# Design review: a minibinder against a Chloroflexota inhibitor I9 domain-containing protein

The binder covers a surface made of hydrophobic strands, their neighbouring loops and a helical stretch rich in arginine. It belongs to an inhibitor I9 domain-containing protein from Chloroflexota, of which the sequence below may be a single domain.

Target: MNRKVAQDSAAANGVKPPFVNVLLKVKRPAPEELTHHSRKERYQLLRANAEAQREQLQQWIATHNLSDEVRSVSPATGFNMLFVECTPHAAQALLQAPGVIDVMPVDQVD

The starting design is an 86-residue minibinder that meets this surface with two helices.

Starting design: MTAYARKLRKRWLRKYIAELASKIPEYEAGVKVVANRIKKNAGKQSKKEAKEDADELFRLKYRLMDSEDQYFDAREYLEKLEAMDQ

Folding the sequences together gives this model.
């Protein structure tokens, strides 16, 4: 149904594909890598992981010719999620990116 | 990032933080319940039963730790987004 809604929106706006807001859940370090560290150390590990996942994602976007379809990728944070502004086509493609666990819409928050 | 995107991110983060805040006490209580059961049943359990309880305790402690980490980190990002509205 997401495809249908996205297609209808593009048609309603003439030619411009709509940008949507999505959340990417990205790979986290394994529990064994985290359980023996202080909270400060865990934050550093989680942030470093998120920065690496973000960098890998941006490289994947570029090599898969999606750069014009992705408007922004949020800064890395310790909670290992990235907010992305992109086309619906890019949102579906991002499910195939390495390190991406899930892609969830943000525009329709209930 | 557009102003609309910032508004959506703040709204999502507030909901997520509230969900974490509701889950953390549940995990804390679960840890206490399982830890007390292990103590009460010490020396009275099969090897399998003892392992199952230990595994459950580890899982709950990890969920608690992970939920707390995500709670504070999500709050940090929300504070940064709110500062952009100043």
């Amino acid at each position: 149904m997401n495809r249908k809604v996205a297609q209808d929106s593009a048609a309603a706006n003439g030619v411009k594909p709509p940008f949507v807001n999505v959340l990417l859940k990205v790979k986290r370090p394994a529990p064994e890598e985290l359980t023996h560290h202080s909270r400060k150390e865990r934050y550093q590990l989680l942030r470093a992981n998120a920065e690496a996942q973000r960098e890998q994602l941006q490289q994947w976007i570029a090599t898969h010719n999606l750069s014009d379809e992705v408007r922004s990728v949020s800064p890395a944070t310790g909670f290992n999620m990235l907010f992305v502004e992109c086309t619906p086509h890019a949102a579906q493609a991002l499910l195939q990116a390495p390190g991406v666990i899930d892609v969830m819409p943000v525009d329709q928050v209930d | 990032m557009t102003a609309y995107a910032r508004k959506l991110r703040k709204r999502w983060l507030r909901k997520y933080i509230a969900e974490l805040a509701s889950k953390i006490p549940e995990y804390e209580a679960g840890v206490k319940v399982v830890a007390n059961r292990i103590k009460k049943n010490a020396g009275k359990q099969s090897k399998k039963e003892a392992k199952e309880d230990a595994d459950e305790l580890f899982r709950l402690k990890y969920r608690l730790m992970d939920s707390e980490d995500q709670y504070f980190d999500a709050r940090e990002y929300l504070e940064k987004l709110e500062a952009m509205d100043q």

All structures and mutation effects here come from a predictive model, and none is measured. Each trial mutates the current lead, meaning the best binder so far, and is compared with it.

## Along both binder helices

Trial 1, R9V+F58Y+Y62W, leaves predicted binding about the same. V9 rests against target F83 as the arginine does, and Y58 keeps the contact with target T35. The larger W62 adds target L34 to P31 and T35 without evident benefit. The starting design remains the current lead.

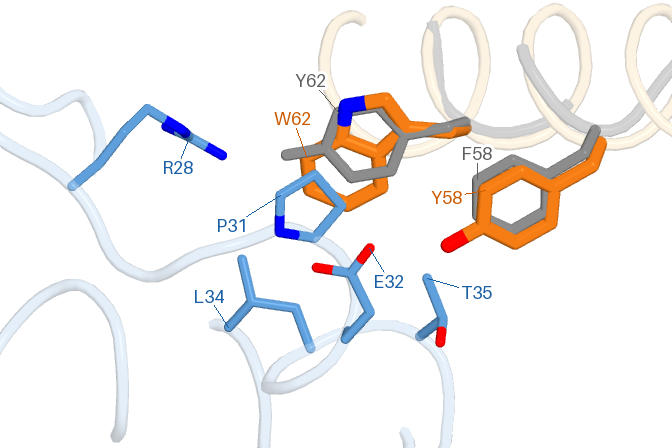
Y62W and F58Y beside target P31, L34 and T35, with old side chains in gray, new ones in orange and target residues in blue. In every panel, a dashed line is a polar contact in that particular model; a bond that most other predictions lack is treated as absent in the text.

Trial 2, K15G+D69P+F72Y, also makes little predicted difference and is set aside. Binder positions 15 and 72 lose only glancing contacts. P69 trades the salt bridge with target R42 for packing against Y43 and F79, while binder E68 pairs with target R39. These new contacts may compensate for the missing aspartate.

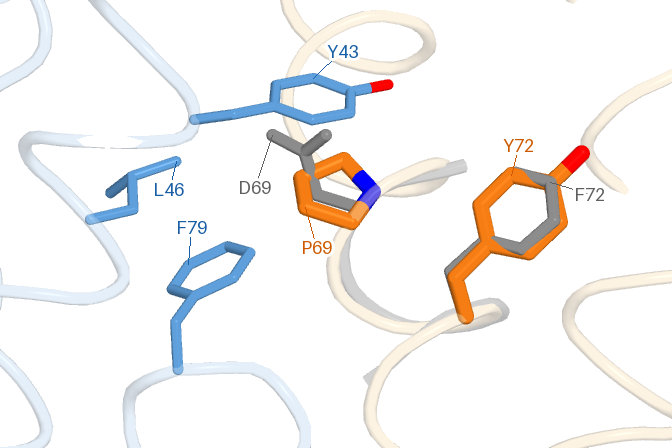
D69P and F72Y near target Y43, L46 and F79, with the old binder laid onto the new pose.

In trial 3, W12I+Y62F+Y77N is predicted to bind worse. Binder W12 spans target L23, M81 and F83, whereas I12 reaches F83 and V106. N77 keeps target T77 but lets go of F79 and F83, and F62 exchanges target T35 for L34. Shrinking the aromatics at 12 and 77 plausibly leaves hydrophobic surface uncovered.

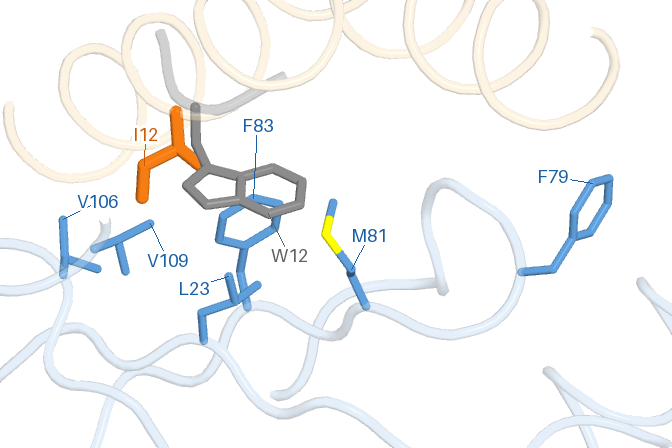
W12I among target L23, M81, F83 and V106.

## The strand face and its edges

Trial 4, A5Q+K15R+D55E, brings no real change in predicted binding and is not kept. Where A5 simply lies against target E85, Q5 hydrogen bonds to it and to target N21. Binder T2 loses its own hydrogen bond to E85, perhaps cancelling the benefit. Neither R15 nor E55 engages the target consistently.

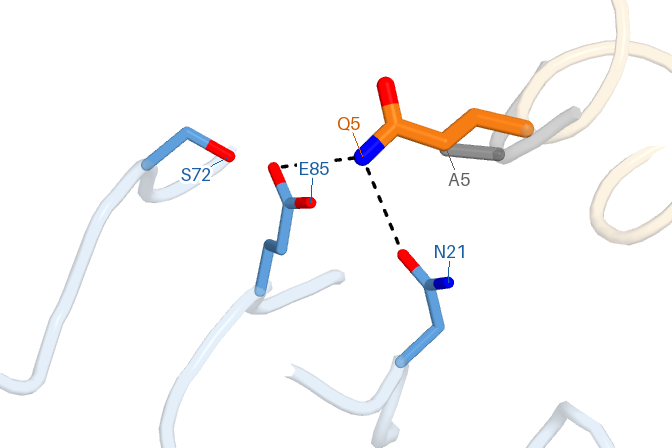
A5Q beside target N21, S72 and E85.

Trial 5, A5R+D66P+F72R, gives a large predicted loss. R5 gains a salt bridge with target E85 and a hydrogen bond to S72. However, P66 abandons the salt bridge with target R28, and R72 puts positive charge beside target R39. Either could contribute, as could the strain of a proline at this point in helix 2.

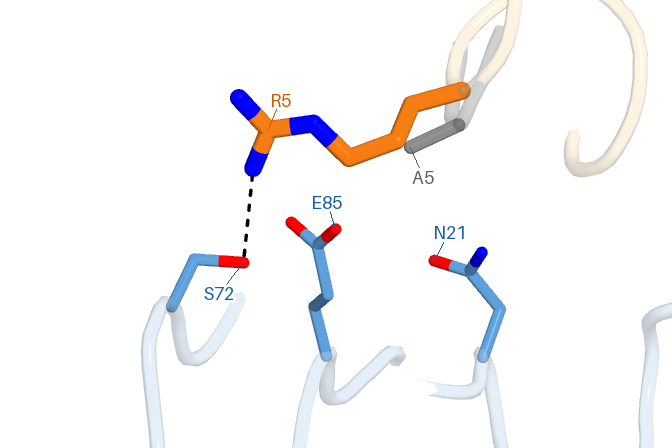
A5R beside target N21, S72 and E85.

With L8Y+D69Q+Y77E, trial 6 is far less likely to bind, by the model. The mutations replace a leucine lying against target N21 and D107, an aspartate paired with target R42, and a tyrosine covering target T77, F79 and F83. The variant cannot be placed reliably, so there are no new contacts to explain the loss.

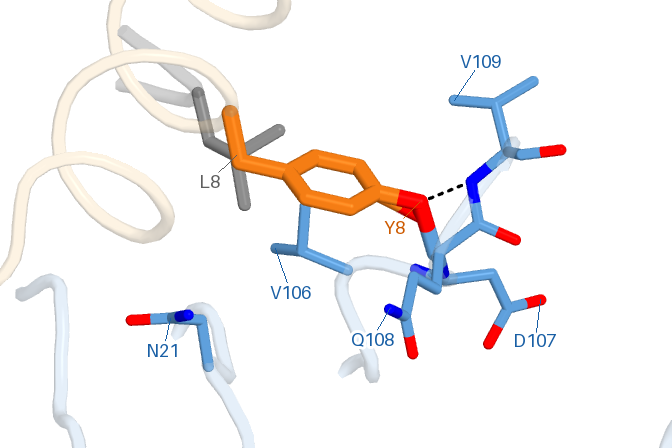
L8Y with target N21, V106 and D107.

Trial 7, R9F+W12M+Q70E, is predicted to bind more weakly. F9 extends from target F83 to L23, and E70 turns a marginal contact with target R28 into a salt bridge. M12 touches target L23 and V106 but gives up M81 and F83. As in trial 3, a slimmer hydrophobic side chain seems a poor substitute for tryptophan's broad ring.

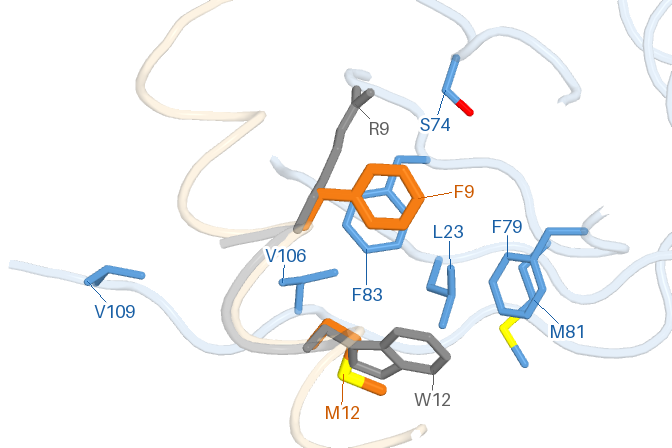
W12M and R9F near target L23, M81, F83 and V106.

For trial 8, L8H+R9M+M65W, the result is a predicted loss. H8 exchanges target N21 for V106, M9 stays on target F83, and W65 adds target L34 to T35 and R42. Elsewhere, binder T2 and A5 release target E85, and binder Y62 leaves target T35. The added bulk may disturb how the helices sit, but no single cause stands out.

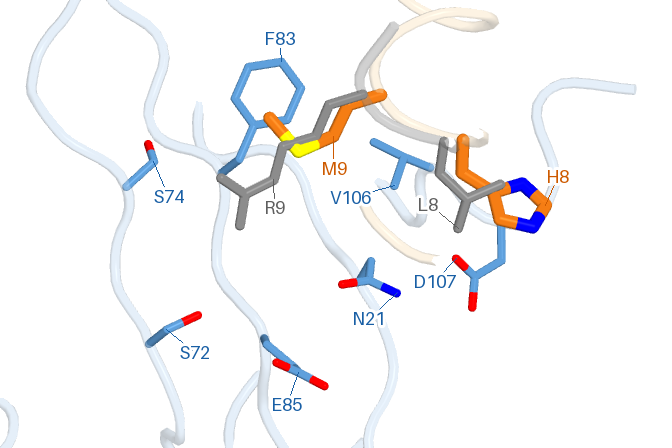
L8H and R9M near target N21, F83, V106 and D107.

## The loop and arginines beside the strands

Trial 9, R9N+K15R+D73E, is predicted to bind better and becomes the current lead. N9 retains the contact with target F83. R15 forms a salt bridge with target D110, where lysine only grazes V109. E73 keeps the aspartate's packing against target Y43, G78 and F79 and adds a hydrogen bond to the G78 backbone. Either polar contact may help, though K15R makes no such bridge in trial 4.

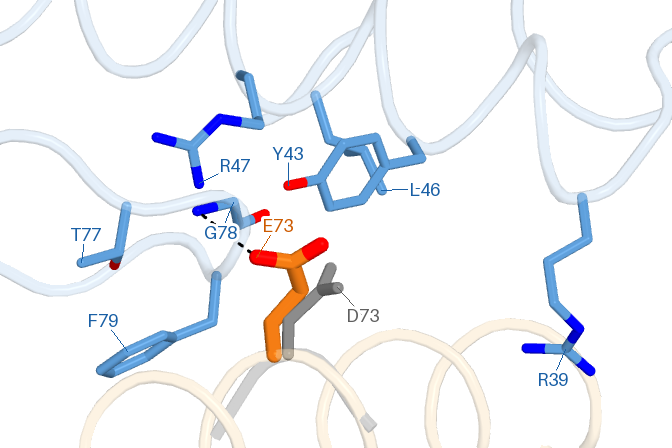
D73E beside target Y43, G78 and F79.

Against this lead, L8Y+D69Q+K80Y in trial 10 is a predicted loss. Binder D69 now pairs with target R39 and R42, while neutral Q69 only leans on target Y43 and L46. Y8 loses target N21. Y80 removes a positive charge near target R47, but any relief appears outweighed. Since trial 2 tolerates proline at 69, the missing charge may not be the whole explanation.

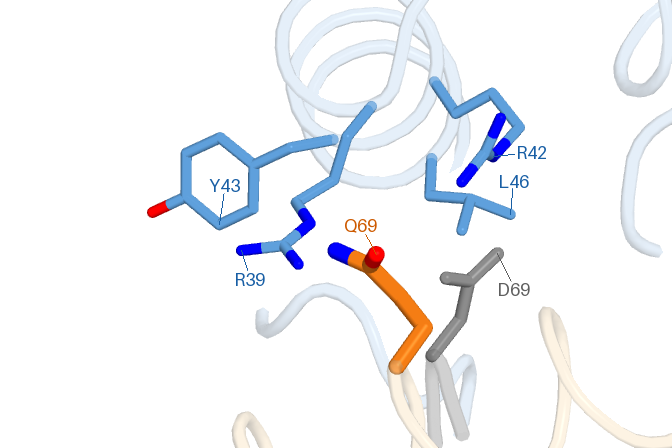
D69Q among target R39, R42, Y43 and L46.

## The hydrophobic patch around target F79 and F83

Trial 11, L8R+W12I+M65Q, is predicted to bind far worse. In the current lead, L8 and W12 lie on the target's strands, and M65 meets target T35 and R42. The model finds no dependable arrangement for the variant. Trials 3 and 7 cast suspicion on the loss of W12, and a charge at position 8 may compound it.

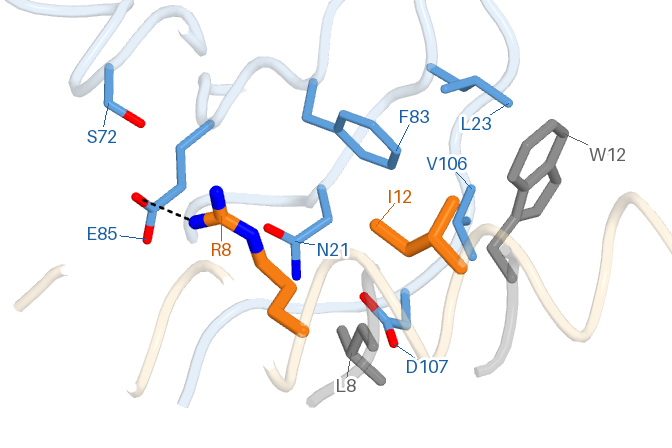
W12I and L8R with target N21, L23, F83 and V106.

The model rates trial 12, T2P+N9R+Y77E, as less likely to bind. Proline lacks threonine's hydroxyl and backbone NH, and the hydrogen bond to target E85 disappears. R9, the starting residue, still meets target F83. E77 holds target T77 and F79 but loses F83, and a carboxylate probably suits these phenylalanines less well than a ring does.

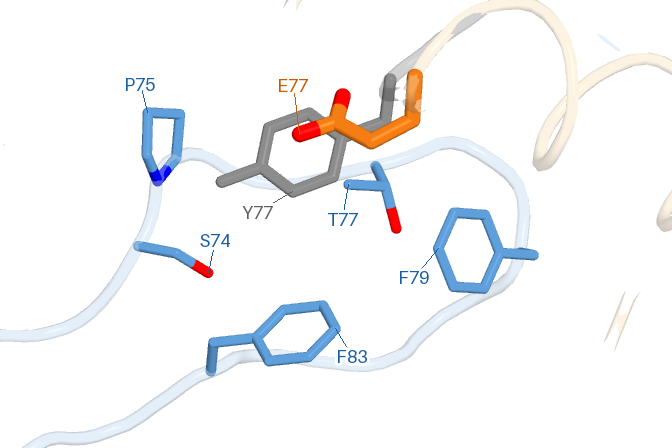
Y77E beside target T77, F79 and F83.

A large predicted loss follows L8F+E73D+Y77Q in trial 13. F8 keeps the leucine's partners and adds target V106. D73 leaves target F79 but retains the bond to the G78 backbone, and it gains a hydrogen bond to target Y43 and a salt bridge with R47. Q77 loses the phenylalanines and only brushes the target, making it the likeliest cause.

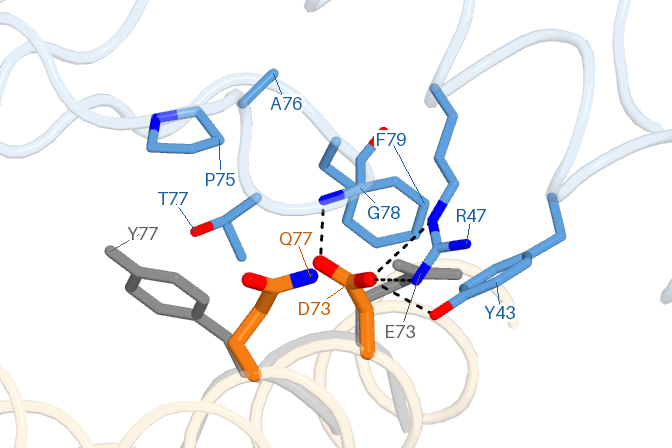
E73D and Y77Q near target Y43, R47, T77, G78 and F79.

Trial 14, R11M+L13Q+R15D, is predicted to bind more weakly. Binder L13 sits against target F79 and F83, whereas polar Q13 hydrogen bonds to target T77. Binder Y77 also slips off F79. D15 forfeits the salt bridge with target D110, while M11 gains packing against target V109. Both thinner hydrophobic cover and the lost charge pair could contribute.

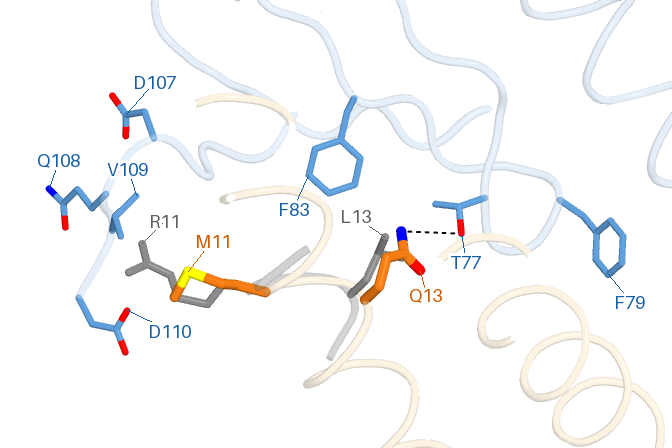
L13Q and R11M near target T77, F79, F83 and V109.

In trial 15, L13Y+D69E+Y77E makes binding far less likely, by the model. Binder L13 and Y77, which share target F79 and F83, become bulkier and charged respectively. The acid facing target R39 and R42 grows longer. No trustworthy complex emerges, so blame is uncertain, though the result fits the earlier replacements of Y77.

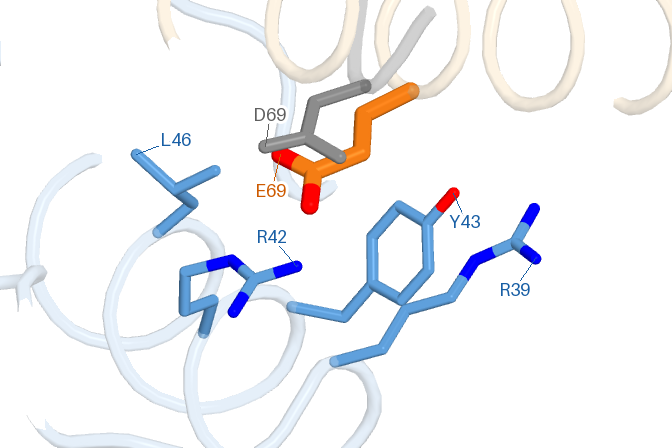
D69E with target R39, R42, Y43 and L46.

Trial 16, N9L+Y16R+Y77E, is predicted to bind worse. L9 maintains the contact with target F83, but R16 loses the tyrosine's hold on target M81, and E77 keeps only target T77. Binder W12 comes off target F83, and binder L13 off both F79 and F83. This suggests that the hydrophobic cluster loosens as a unit.

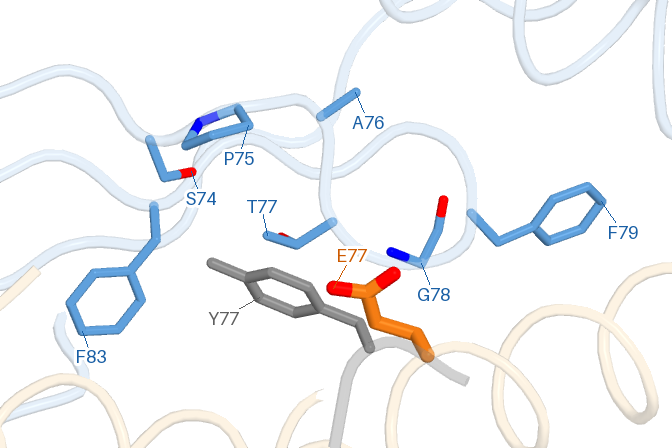
Y77E beside target T77, F79 and F83.

## Helix 2 and the basic rim

Trial 17, M65Q+D66E+E73D, is predicted to bind more tightly and becomes the current lead. Q65 gives up methionine's contact with target T35 but adds a hydrogen bond to R42. The longer E66 keeps the salt bridge with target R28 and also lies against that residue. D73 trades the hydrogen bond to target G78 for a salt bridge with R39, and binder E76 regains its hydrogen bond to target Y43. A better polar match to the arginines is a reasonable inference. M65Q and E73D also occur in trials 11 and 13 respectively, suggesting that their companion mutations drive those losses.

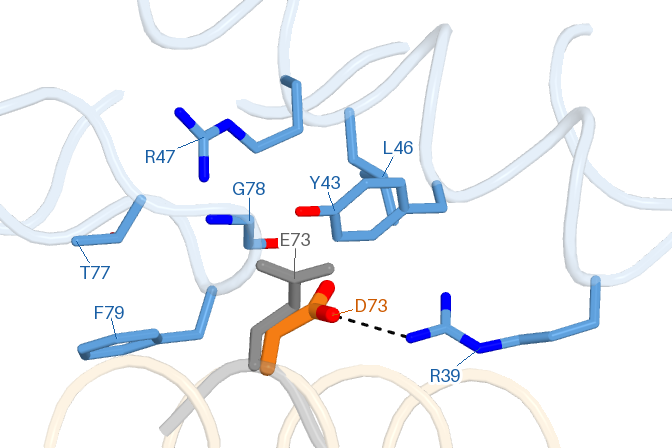
E73D among target R39, Y43, G78 and F79.

## The interface as a whole

The trial 17 design is the best of the series and is predicted to bind far better than the start. It carries R9N+K15R+M65Q+D66E, with position 73 back at aspartate. None of these mutations is tested alone.

Final design: MTAYARKLNKRWLRRYIAELASKIPEYEAGVKVVANRIKKNAGKQSKKEAKEDADELFRLKYRLQESEDQYFDAREYLEKLEAMDQ

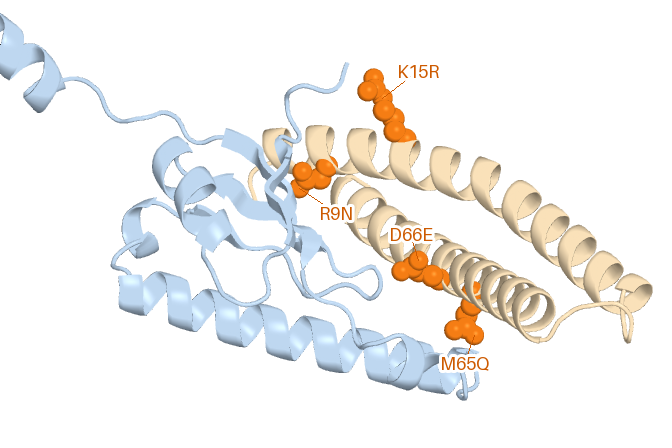
The final complex, with the target in pale blue, the binder in pale orange and side chains that differ from the start as orange spheres.

The predictions favor a hydrophobic centre, with binder W12, L13, Y16 and Y77 covering target L23, F79, M81 and F83. The case for large aromatics at 12 and 77 is strongest, since their repeated replacement always accompanies a predicted loss. Leucine is likewise favored at 8, beside target N21, although every substitution there comes with other plausible causes of loss.

Around that centre, the model favors acidic and polar side chains facing the target's arginines. Binder E66 meets R28, Q65 meets R42, D69 pairs with R39 and R42, and an acid at 73 sits by the target's G78 loop. Both aspartate and glutamate at 73 feature in predicted gains. Positions 9, 15, 58 and 62 appear to allow some variation, and in the final complex binder R15 rests on target V109 without its earlier salt bridge.

The predictions argue against smaller or charged residues at 12 and 77 and, more tentatively, against glutamine at 13, arginine at 16, proline at 66 and positive charge beside target R39. They favor keeping the hydrophobic patch covered while tuning the polar contacts around it.